# Mutating a minibinder against an Acinetobacter helix-turn-helix protein

The target was a helix-turn-helix domain-containing protein from Acinetobacter.

Target sequence: MLDKKFFNTPLGLKHILAYELYVTHGLYQKDIAKFLGCSNNTVANYVKKLNKYKHLNDFKVLIEAKSDQVKDALIQINNSTNFPIS

Starting binder sequence: NLSPEELAEALYSMVVGLFDLSPKEQIRKAKKLIKLAKRVAPRDGKTALIVAIIANMILQAAEEAEAEEQ

Predicted structure:
């Protein structure tokens, strides 16, 4: 069972951001590590940990909610750049 | 007059600095950082996108934390 409150803590946000940036947006883990202030190995571990939950409905809902939170900002940024949104 | 590399490093530093702030400071600084990302986007779209994603998620989490403390 996923704990929503964990994903609002600094550690939990870094987990969900590592997953979202890697899986949804296709960024290299080395680049993600720079923005989260951690090692490449830490990013890989966060992605691996959350990937275990990828088939759970609660996890799918959480990821969709997080993606929706940034949707308008991503559209605006993407229209100004060559970086595609998946 | 920052170089592209210096601008990206400043944005990395600003983003990393948000995680451990109080919810009230996260809201204030995340909003400013999102505006900055929009200004940077024509020059460095990749960095602007990453910054916008992280700052928006921090902003939303901080707003939820403020609402729960009411």
């Amino acid at each position: 069972m996923l704990d929503k409150k964990f994903f609002n803590t600094p550690l939990g946000l870094k987990h969900i951001l590592a997953y979202e940036l890697y899986v949804t947006h296709g960024l290299y883990q080395k680049d993600i590590a720079k923005f989260l202030g951690c090692s490449n190995n830490t990013v890989a571990n966060y992605v691996k940990k959350l990937n275990k939950y990828k088939h759970l409905n609660d996890f799918k809902v959480l990821i969709e909610a997080k993606s929706d939170q940034v949707k308008d900002a991503l559209i605006q940024i993407n229209n100004s750049t060559n970086f595609p949104i998946s | 007059n920052l170089s592209p590399e210096e601008l990206a490093e400043a944005l990395y530093s600003m983003v990393v600095g948000l995680f451990d702030l109080s919810p009230k400071e996260q809201i204030r600084k995340a909003k400013k950082l999102i505006k900055l990302a929009k200004r940077v986007a024509p020059r460095d779209g990749k960095t602007a996108l990453i910054v916008a994603i992280i700052a928006n998620m921090i902003l939303q989490a901080a707003e939820e934390a403020e609402a729960e403390e009411q």

All structures and binding outcomes described here were computed, not measured.

## Step 1: A48L + A52M

Here A48L + A52M was examined, and predicted binding was greatly diminished. Both alanines, in binder helix 3, lay against target Ile77. The longer side chains kept that contact and Leu48 also reached target Thr81, but binder Ala41 lost its hold on Ile77. The added bulk may have wedged apart closely fitting surfaces. The starting design remained the parent sequence.

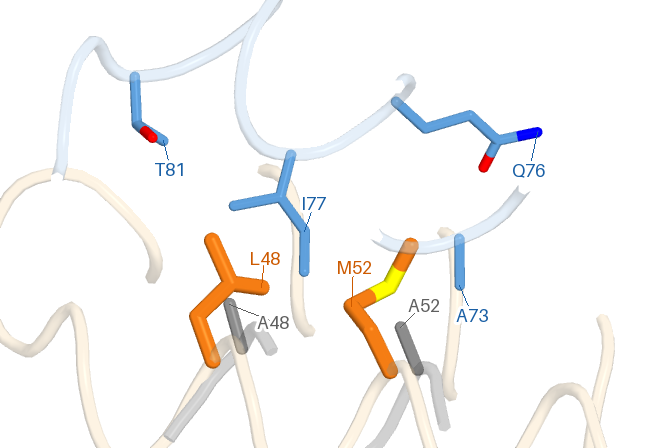
A48L and A52M beside target Ala73, Gln76, Ile77 and Thr81, with old side chains gray, new ones orange and target residues blue. Throughout, dashed lines are the polar contacts of just the one model drawn; the text follows the consensus of the predictions, so the two can differ.

## Step 2: F19V + I58V

Variant F19V + I58V was predicted to be strongly affinity-lowering and was discarded. In binder helix 1, Phe19 had spanned target Lys14, Leu17 and Leu36, whereas valine reached only Leu13 and Lys14. Binder position 58 made marginal contact either way, so the missing aromatic ring was the likelier cause.

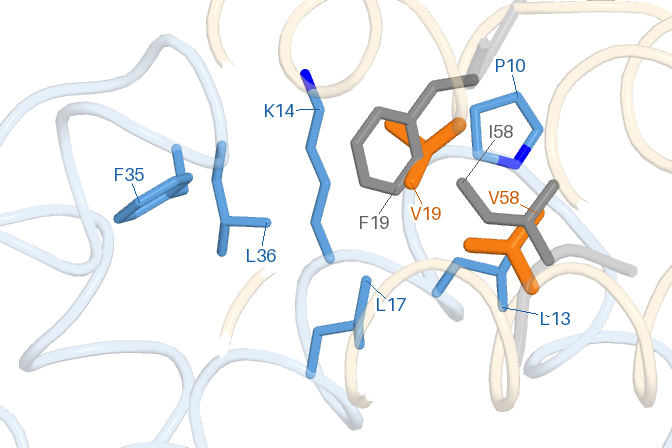
F19V and I58V with target Pro10, Leu13, Lys14, Leu17, Phe35 and Leu36.

## Step 3: A48Y + I50F

When introduced into the binder, A48Y + I50F severely impaired modelled binding and was dropped. In helix 3, Ala48 had met target Ile77, and Ile50 had rested against target Leu27 and Phe35. The variant could not be placed reliably on the target, perhaps because one or both rings needed too much room.

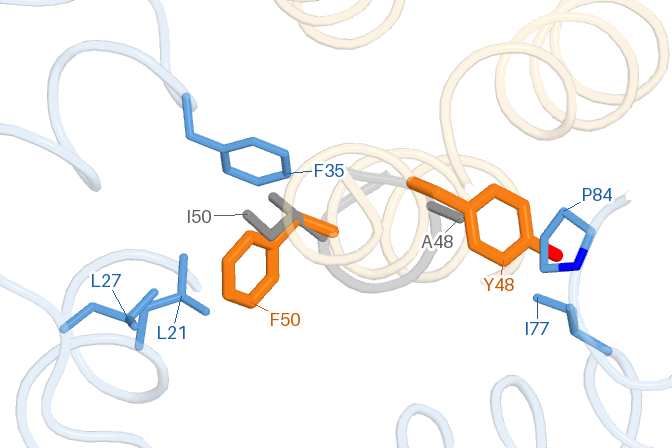
A48Y and I50F with target Leu21, Leu27, Phe35, Ile77 and Pro84.

## Step 4: A48I + E64S

This step examined A48I + E64S, which sharply reduced computed binding. It put a branched side chain beside target Ile77 and removed the helix 3 glutamate that had hydrogen-bonded to target Asn8. Crowding or the shorter reach of serine could have been responsible, but no dependable complex emerged to show which. Neither mutation was kept.

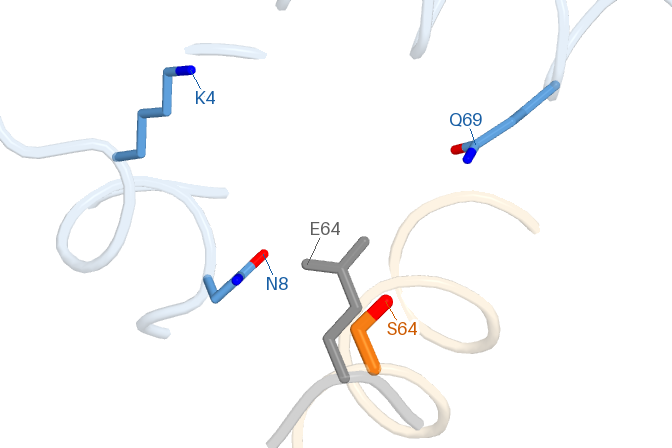
E64S with target Lys4, Asn8 and Gln69.

## Step 5: V15F + I54W

The V15F + I54W variant had a much lower predicted affinity and was set aside. Binder Val15, in helix 1, had only grazed target Phe35, while Ile54, in helix 3, sat among target Leu17, Leu21 and Phe35. The new binding arrangement was uncertain, but tryptophan was plausibly too large for that hydrophobic site.

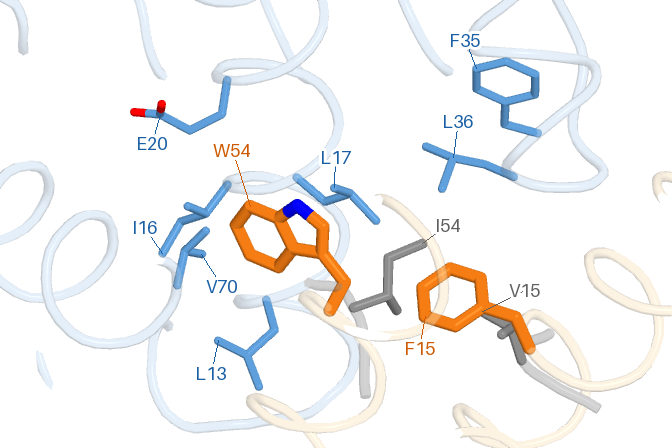
V15F and I54W with target Leu13, Ile16, Leu17, Glu20, Phe35, Leu36 and Val70.

## Step 6: V16I + I54M

Introducing V16I + I54M greatly weakened predicted binding, and the parent sequence stood. Binder Val16, in helix 1, had lain against target Phe35 and Gly37, where an extra carbon might not fit. Methionine replaced the branched binder Ile54 with a longer, more flexible chain. Although both changes preserved hydrophobicity, the variant yielded no trustworthy complex.

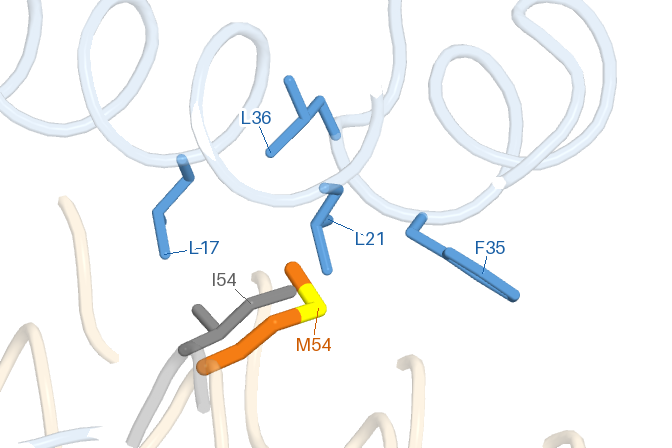
I54M with target Leu17, Leu21, Phe35 and Leu36.

## Step 7: Y12W + I50S

Here Y12W + I50S was tested, and modelled binding fell steeply. Tryptophan enlarged the helix 1 ring that had covered target Lys34 and Phe35, while serine offered a small polar group to target Leu27 and Phe35. Lost hydrophobic contact was a reasonable explanation, though the binder's position was too uncertain to confirm it. The pair was rejected.

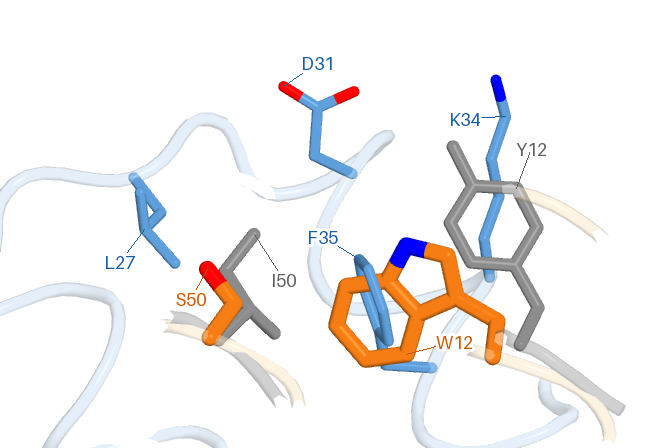
Y12W and I50S, laid onto the parent's pose, with target Leu27, Asp31, Lys34 and Phe35.

## Step 8: A37L + K46M

Variant A37L + K46M was computed to be strongly affinity-lowering and was not retained. Lys46, in binder helix 3, had formed a salt bridge with target Asp31, which neutral methionine could not reproduce. Leucine added bulk in helix 2, where Ala37 had just brushed target Ile77. Without a reliable model of the complex, either remained a possible cause.

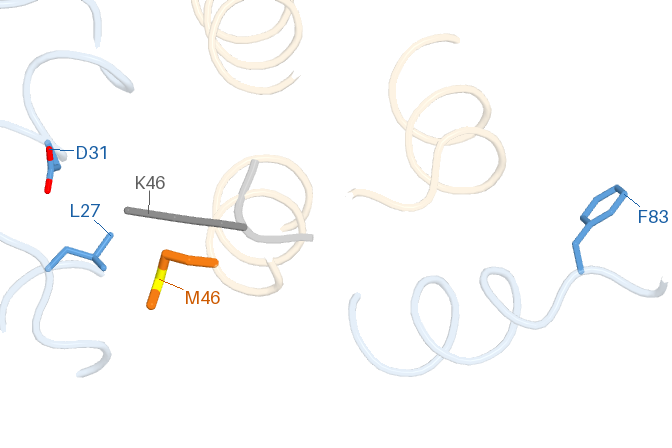
K46M with target Leu27, Asp31 and Phe83.

## Step 9: N56S + Q60N

When introduced together, N56S + Q60N improved predicted binding. Both mutations shortened polar side chains in binder helix 3. Asn56 had only skimmed target Gln69, Val70 and Ala73, whereas serine settled against Val70. Binder Asn60 preserved the contact with target Gln69. The smaller residues may have let the two helices sit more snugly together. This variant became the parent sequence.

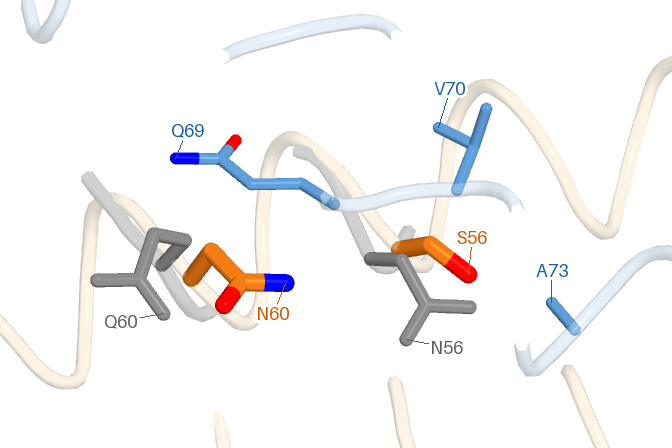
N56S and Q60N with target Gln69, Val70 and Ala73.

## Step 10: K38N + I53R

Next K38N + I53R was examined, and expected binding was greatly diminished. Lys38, in binder helix 2, had lain along target Gln76 and Ile77, and Ile53, in helix 3, had nestled among target Leu21, His25 and Leu74. Burying a charged arginine in that largely nonpolar site was probably costly, although no credible complex was obtained. The parent sequence was unchanged.

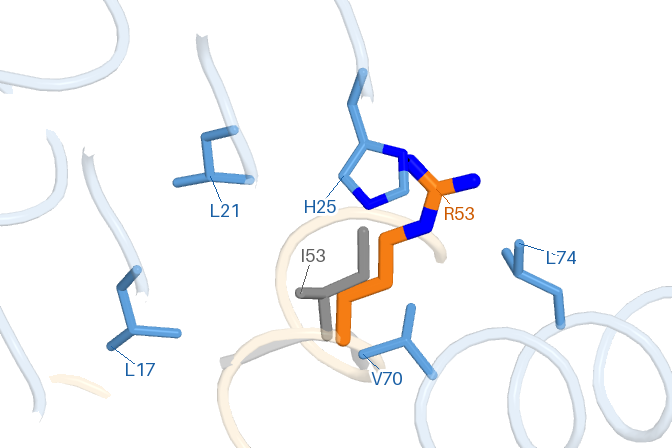
I53R with target Leu17, Leu21, His25, Val70 and Leu74.

## Step 11: S22D + S56N

Variant S22D + S56N was predicted to be affinity-lowering and was dropped. The restored binder Asn56 hydrogen-bonded to target Asp72 and the backbone of Gln69, but gave up serine's contact with Val70. Binder position 22, in a loop, had no consistent target contact before or after. This suggested that serine's close fit outweighed the new hydrogen bonds, although an effect of the added negative charge could not be excluded.

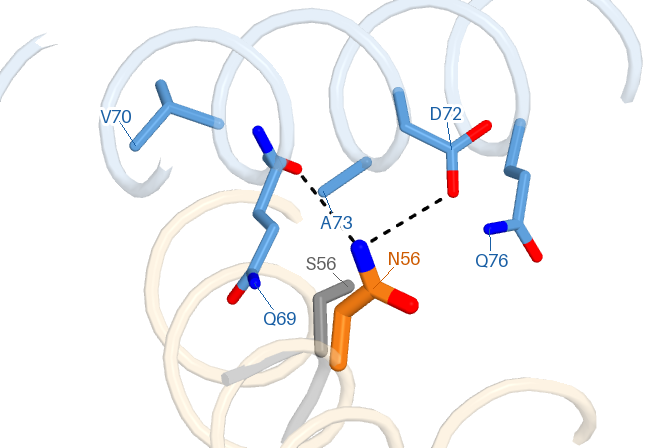
S56N with target Gln69, Val70, Asp72, Ala73 and Gln76.

## Step 12: V15T + I54V

Introducing V15T + I54V strengthened modelled binding. Binder Thr15 leaned on target Phe35, which valine had scarcely reached. Binder Val54 kept target Leu17 but relinquished Leu21 and Phe35. Farther along helix 3, Asn60 gained a hydrogen bond to the backbone of target Gln69, and Glu64 also bonded to that residue. Trimming position 54 may have let the helix shift favorably, but neither mutation was tested alone. Both entered the parent sequence.

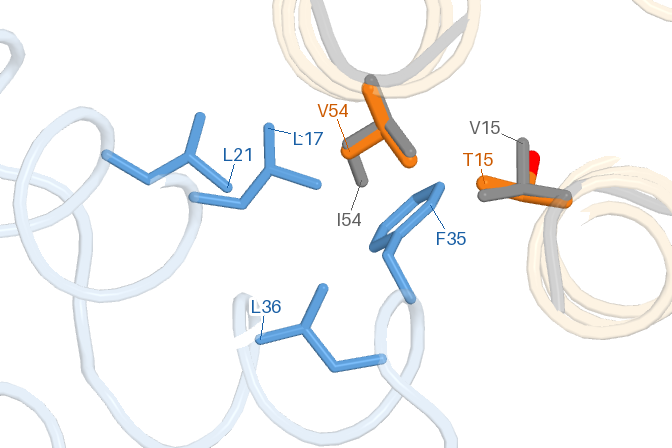
V15T and I54V with target Leu17, Leu21, Phe35 and Leu36.

## Step 13: V16I + A48E

This step tested V16I + A48E, which greatly diminished computed binding and was discarded. Isoleucine again enlarged the binder residue facing target Phe35 and Gly37, while glutamate brought bulk and charge toward the hydrophobic target Ile77. The complex could not be modelled with confidence, but the outcome agreed with earlier signs that these sites had little spare room.

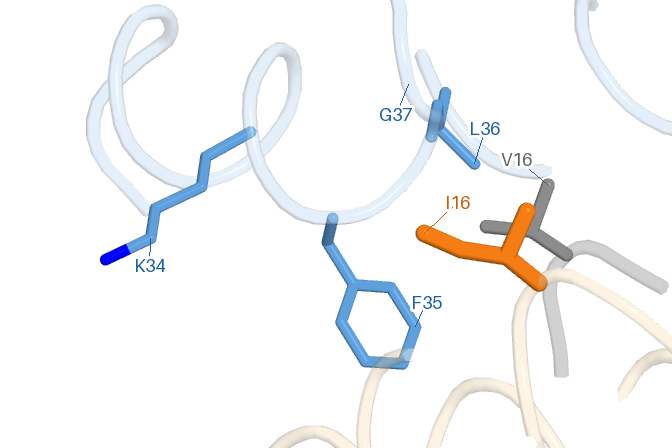
V16I with target Lys34, Phe35, Leu36 and Gly37.

## Step 14: A41E + I50M

The A41E + I50M variant had a lower predicted affinity and was not kept. In binder helix 2, Glu41 contacted target Phe83 instead of Ile77. Binder Met50 retained target Leu27 and Phe35 and added Asp31 and Ile32, but lost Leu21. Elsewhere, binder Lys38 lost its hydrogen bond to target Gln76, and binder Lys46 and Ala48 parted from target Leu27 and Ile77, respectively. The new contacts apparently did not repay this loosening.

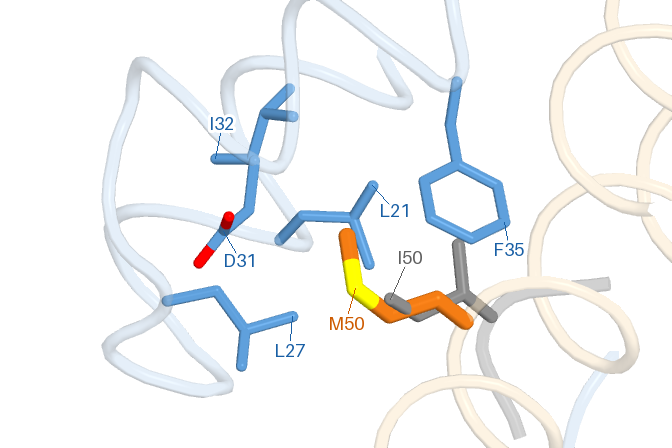
I50M with target Leu21, Leu27, Asp31, Ile32 and Phe35.

## Step 15: Y12R + V54G

When placed in the parent sequence, Y12R + V54G severely impaired predicted binding and was rejected. Binder Arg12 kept target Lys34 but not Phe35, and Gly54, lacking a side chain, hardly reached target Leu17. Binder Val16 also lost target Phe35 and Gly37. Glycine probably left a cavity and may have destabilized helix 3, though this pair could not separate its effect from arginine's.

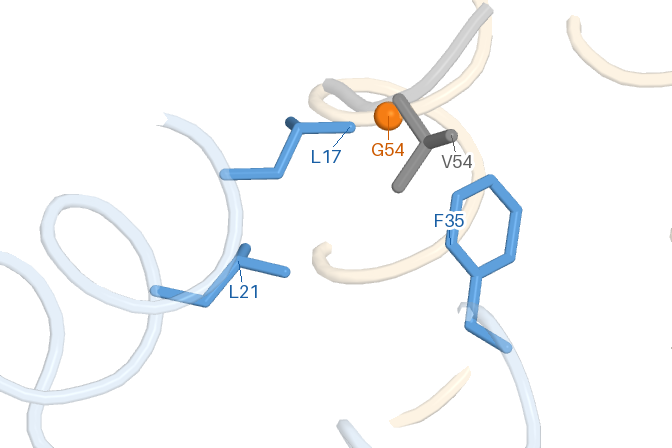
V54G with target Leu17, Leu21 and Phe35.

## Step 16: K38T + I50V

Here K38T + I50V was examined, and modelled binding was essentially unaffected. Binder Val50 met target Leu21, Leu27 and Phe35, just as isoleucine had. Binder Thr38 stayed against target Gln76 and Ile77; the hydrogen bond to Gln76 disappeared, but the threonine backbone formed one with target Ser80. Preserved packing seemed to explain the tolerance. With no gain, the parent sequence stayed as it was.

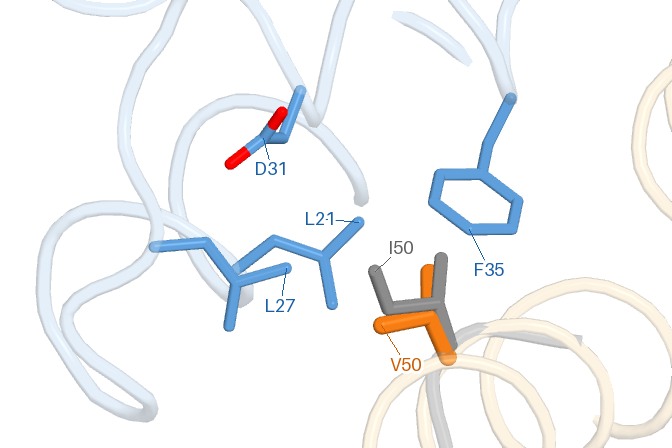
I50V with target Leu21, Leu27, Asp31 and Phe35.

## Step 17: V51W + N60S

Variant V51W + N60S was predicted to be strongly affinity-lowering and was set aside. In binder helix 3, Val51 had adjoined target Phe35, and Asn60 had hydrogen-bonded to the backbone of target Gln69. Tryptophan may have crowded the phenylalanine, and serine may have been too short for the bond, but the variant's placement remained unresolved.

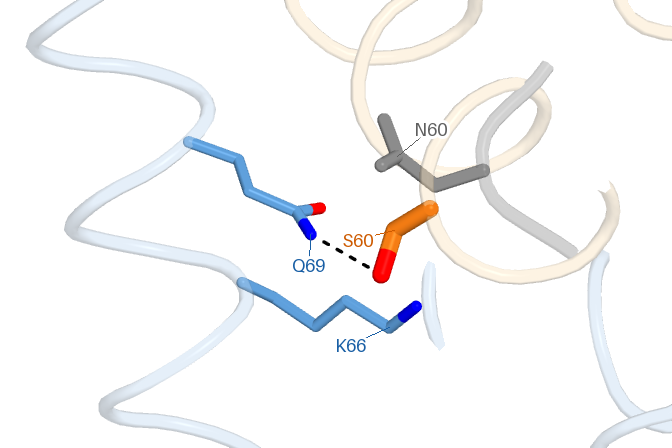
N60S with target Lys66 and Gln69.

## Step 18: A41G + V54L

Introducing A41G + V54L greatly impaired computed binding, so neither was carried forward. Binder Gly41 lost target Ile77 and only brushed Thr81. Binder Leu54 reached target Leu21 and Phe35 as well as Leu17, yet the hydrogen bonds from binder Asn60 and Glu64 to target Gln69 vanished. Those bonds had arrived with Val54, suggesting that a larger residue here held helix 3 less favorably. The glycine could also have contributed.

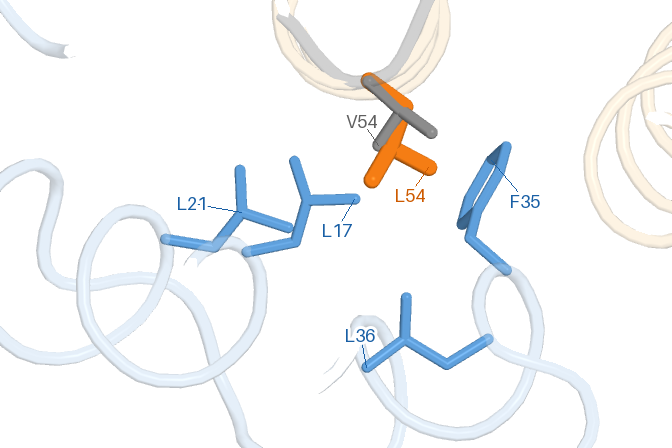
V54L with target Leu17, Leu21, Phe35 and Leu36.

## Step 19: Y12R + L49K

Here Y12R + L49K was examined, and predicted binding was enhanced. In binder helix 3, Leu49 had contacted target Leu74. Lysine, with its long hydrocarbon stem and polar tip, kept that contact while also lying against target His25 and hydrogen-bonding to it. Binder Arg12 covered target Lys34 and Phe35 as tyrosine had, but put a positive charge near that of Lys34. The contacts thus pointed toward Lys49 as the source of the gain, without isolating it. Both mutations were kept.

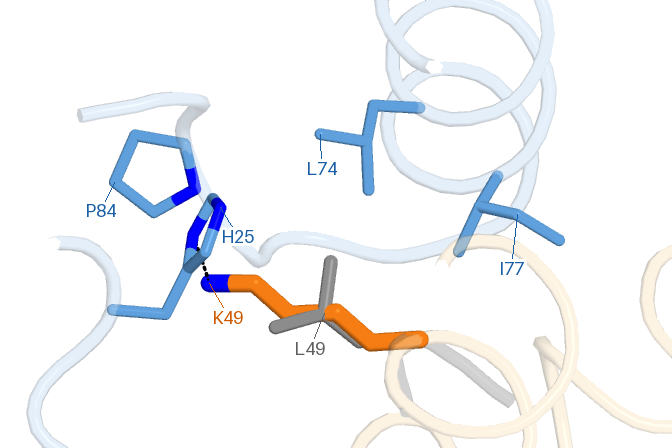
L49K with target His25, Leu74, Ile77 and Pro84.

## Y12R + V15T + L49K + I54V + N56S + Q60N

The best design combined the mutations of steps 9, 12 and 19. It was predicted to bind far better than the starting design, and its interface was modelled with confidence.

Final binder sequence: NLSPEELAEALRSMTVGLFDLSPKEQIRKAKKLIKLAKRVAPRDGKTAKIVAIVASMILNAAEEAEAEEQ

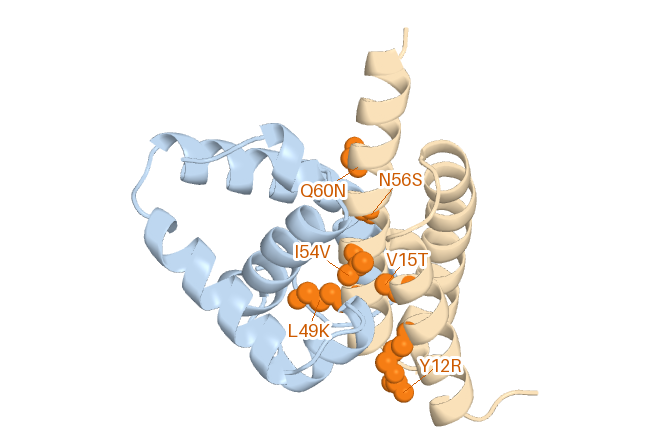
The final complex, with the target pale blue, the binder pale orange and side chains that differ from the start as orange spheres.

## What the predictions favored

The predictions favored a closely fitted hydrophobic face on binder helix 3. Binder Ile50, Val51, Ile53, Val54 and Met57 together covered target Leu17, Leu21, Leu27, Phe35, Val70 and Leu74, supported from helix 1 by Thr15, Val16 and the Phe19 ring. Isoleucine or valine suited binder position 50. At position 54, valine appeared in the best design, while variants with glycine, leucine, methionine or tryptophan fared much worse. Facing target Ile77, alanine was preferred at binder positions 41, 48 and 52.

Around this core, the favored polar residues were a small serine at binder position 56 against target Val70, and binder Asn60 and Glu64 bonding to target Gln69, with Glu64 also reaching target Asn8. Binder lysines at 46 and 49 paired with target Asp31 and His25, respectively. Binder position 12 accepted tyrosine or arginine, and position 38 lysine or threonine.

Because the mutations came in pairs, these single-position preferences remained inferences. Overall, the predictions argued against adding bulk beside target Ile77, forcing large rings into the helix 3 face, placing charge at binder position 53, or stripping contact residues down to glycine.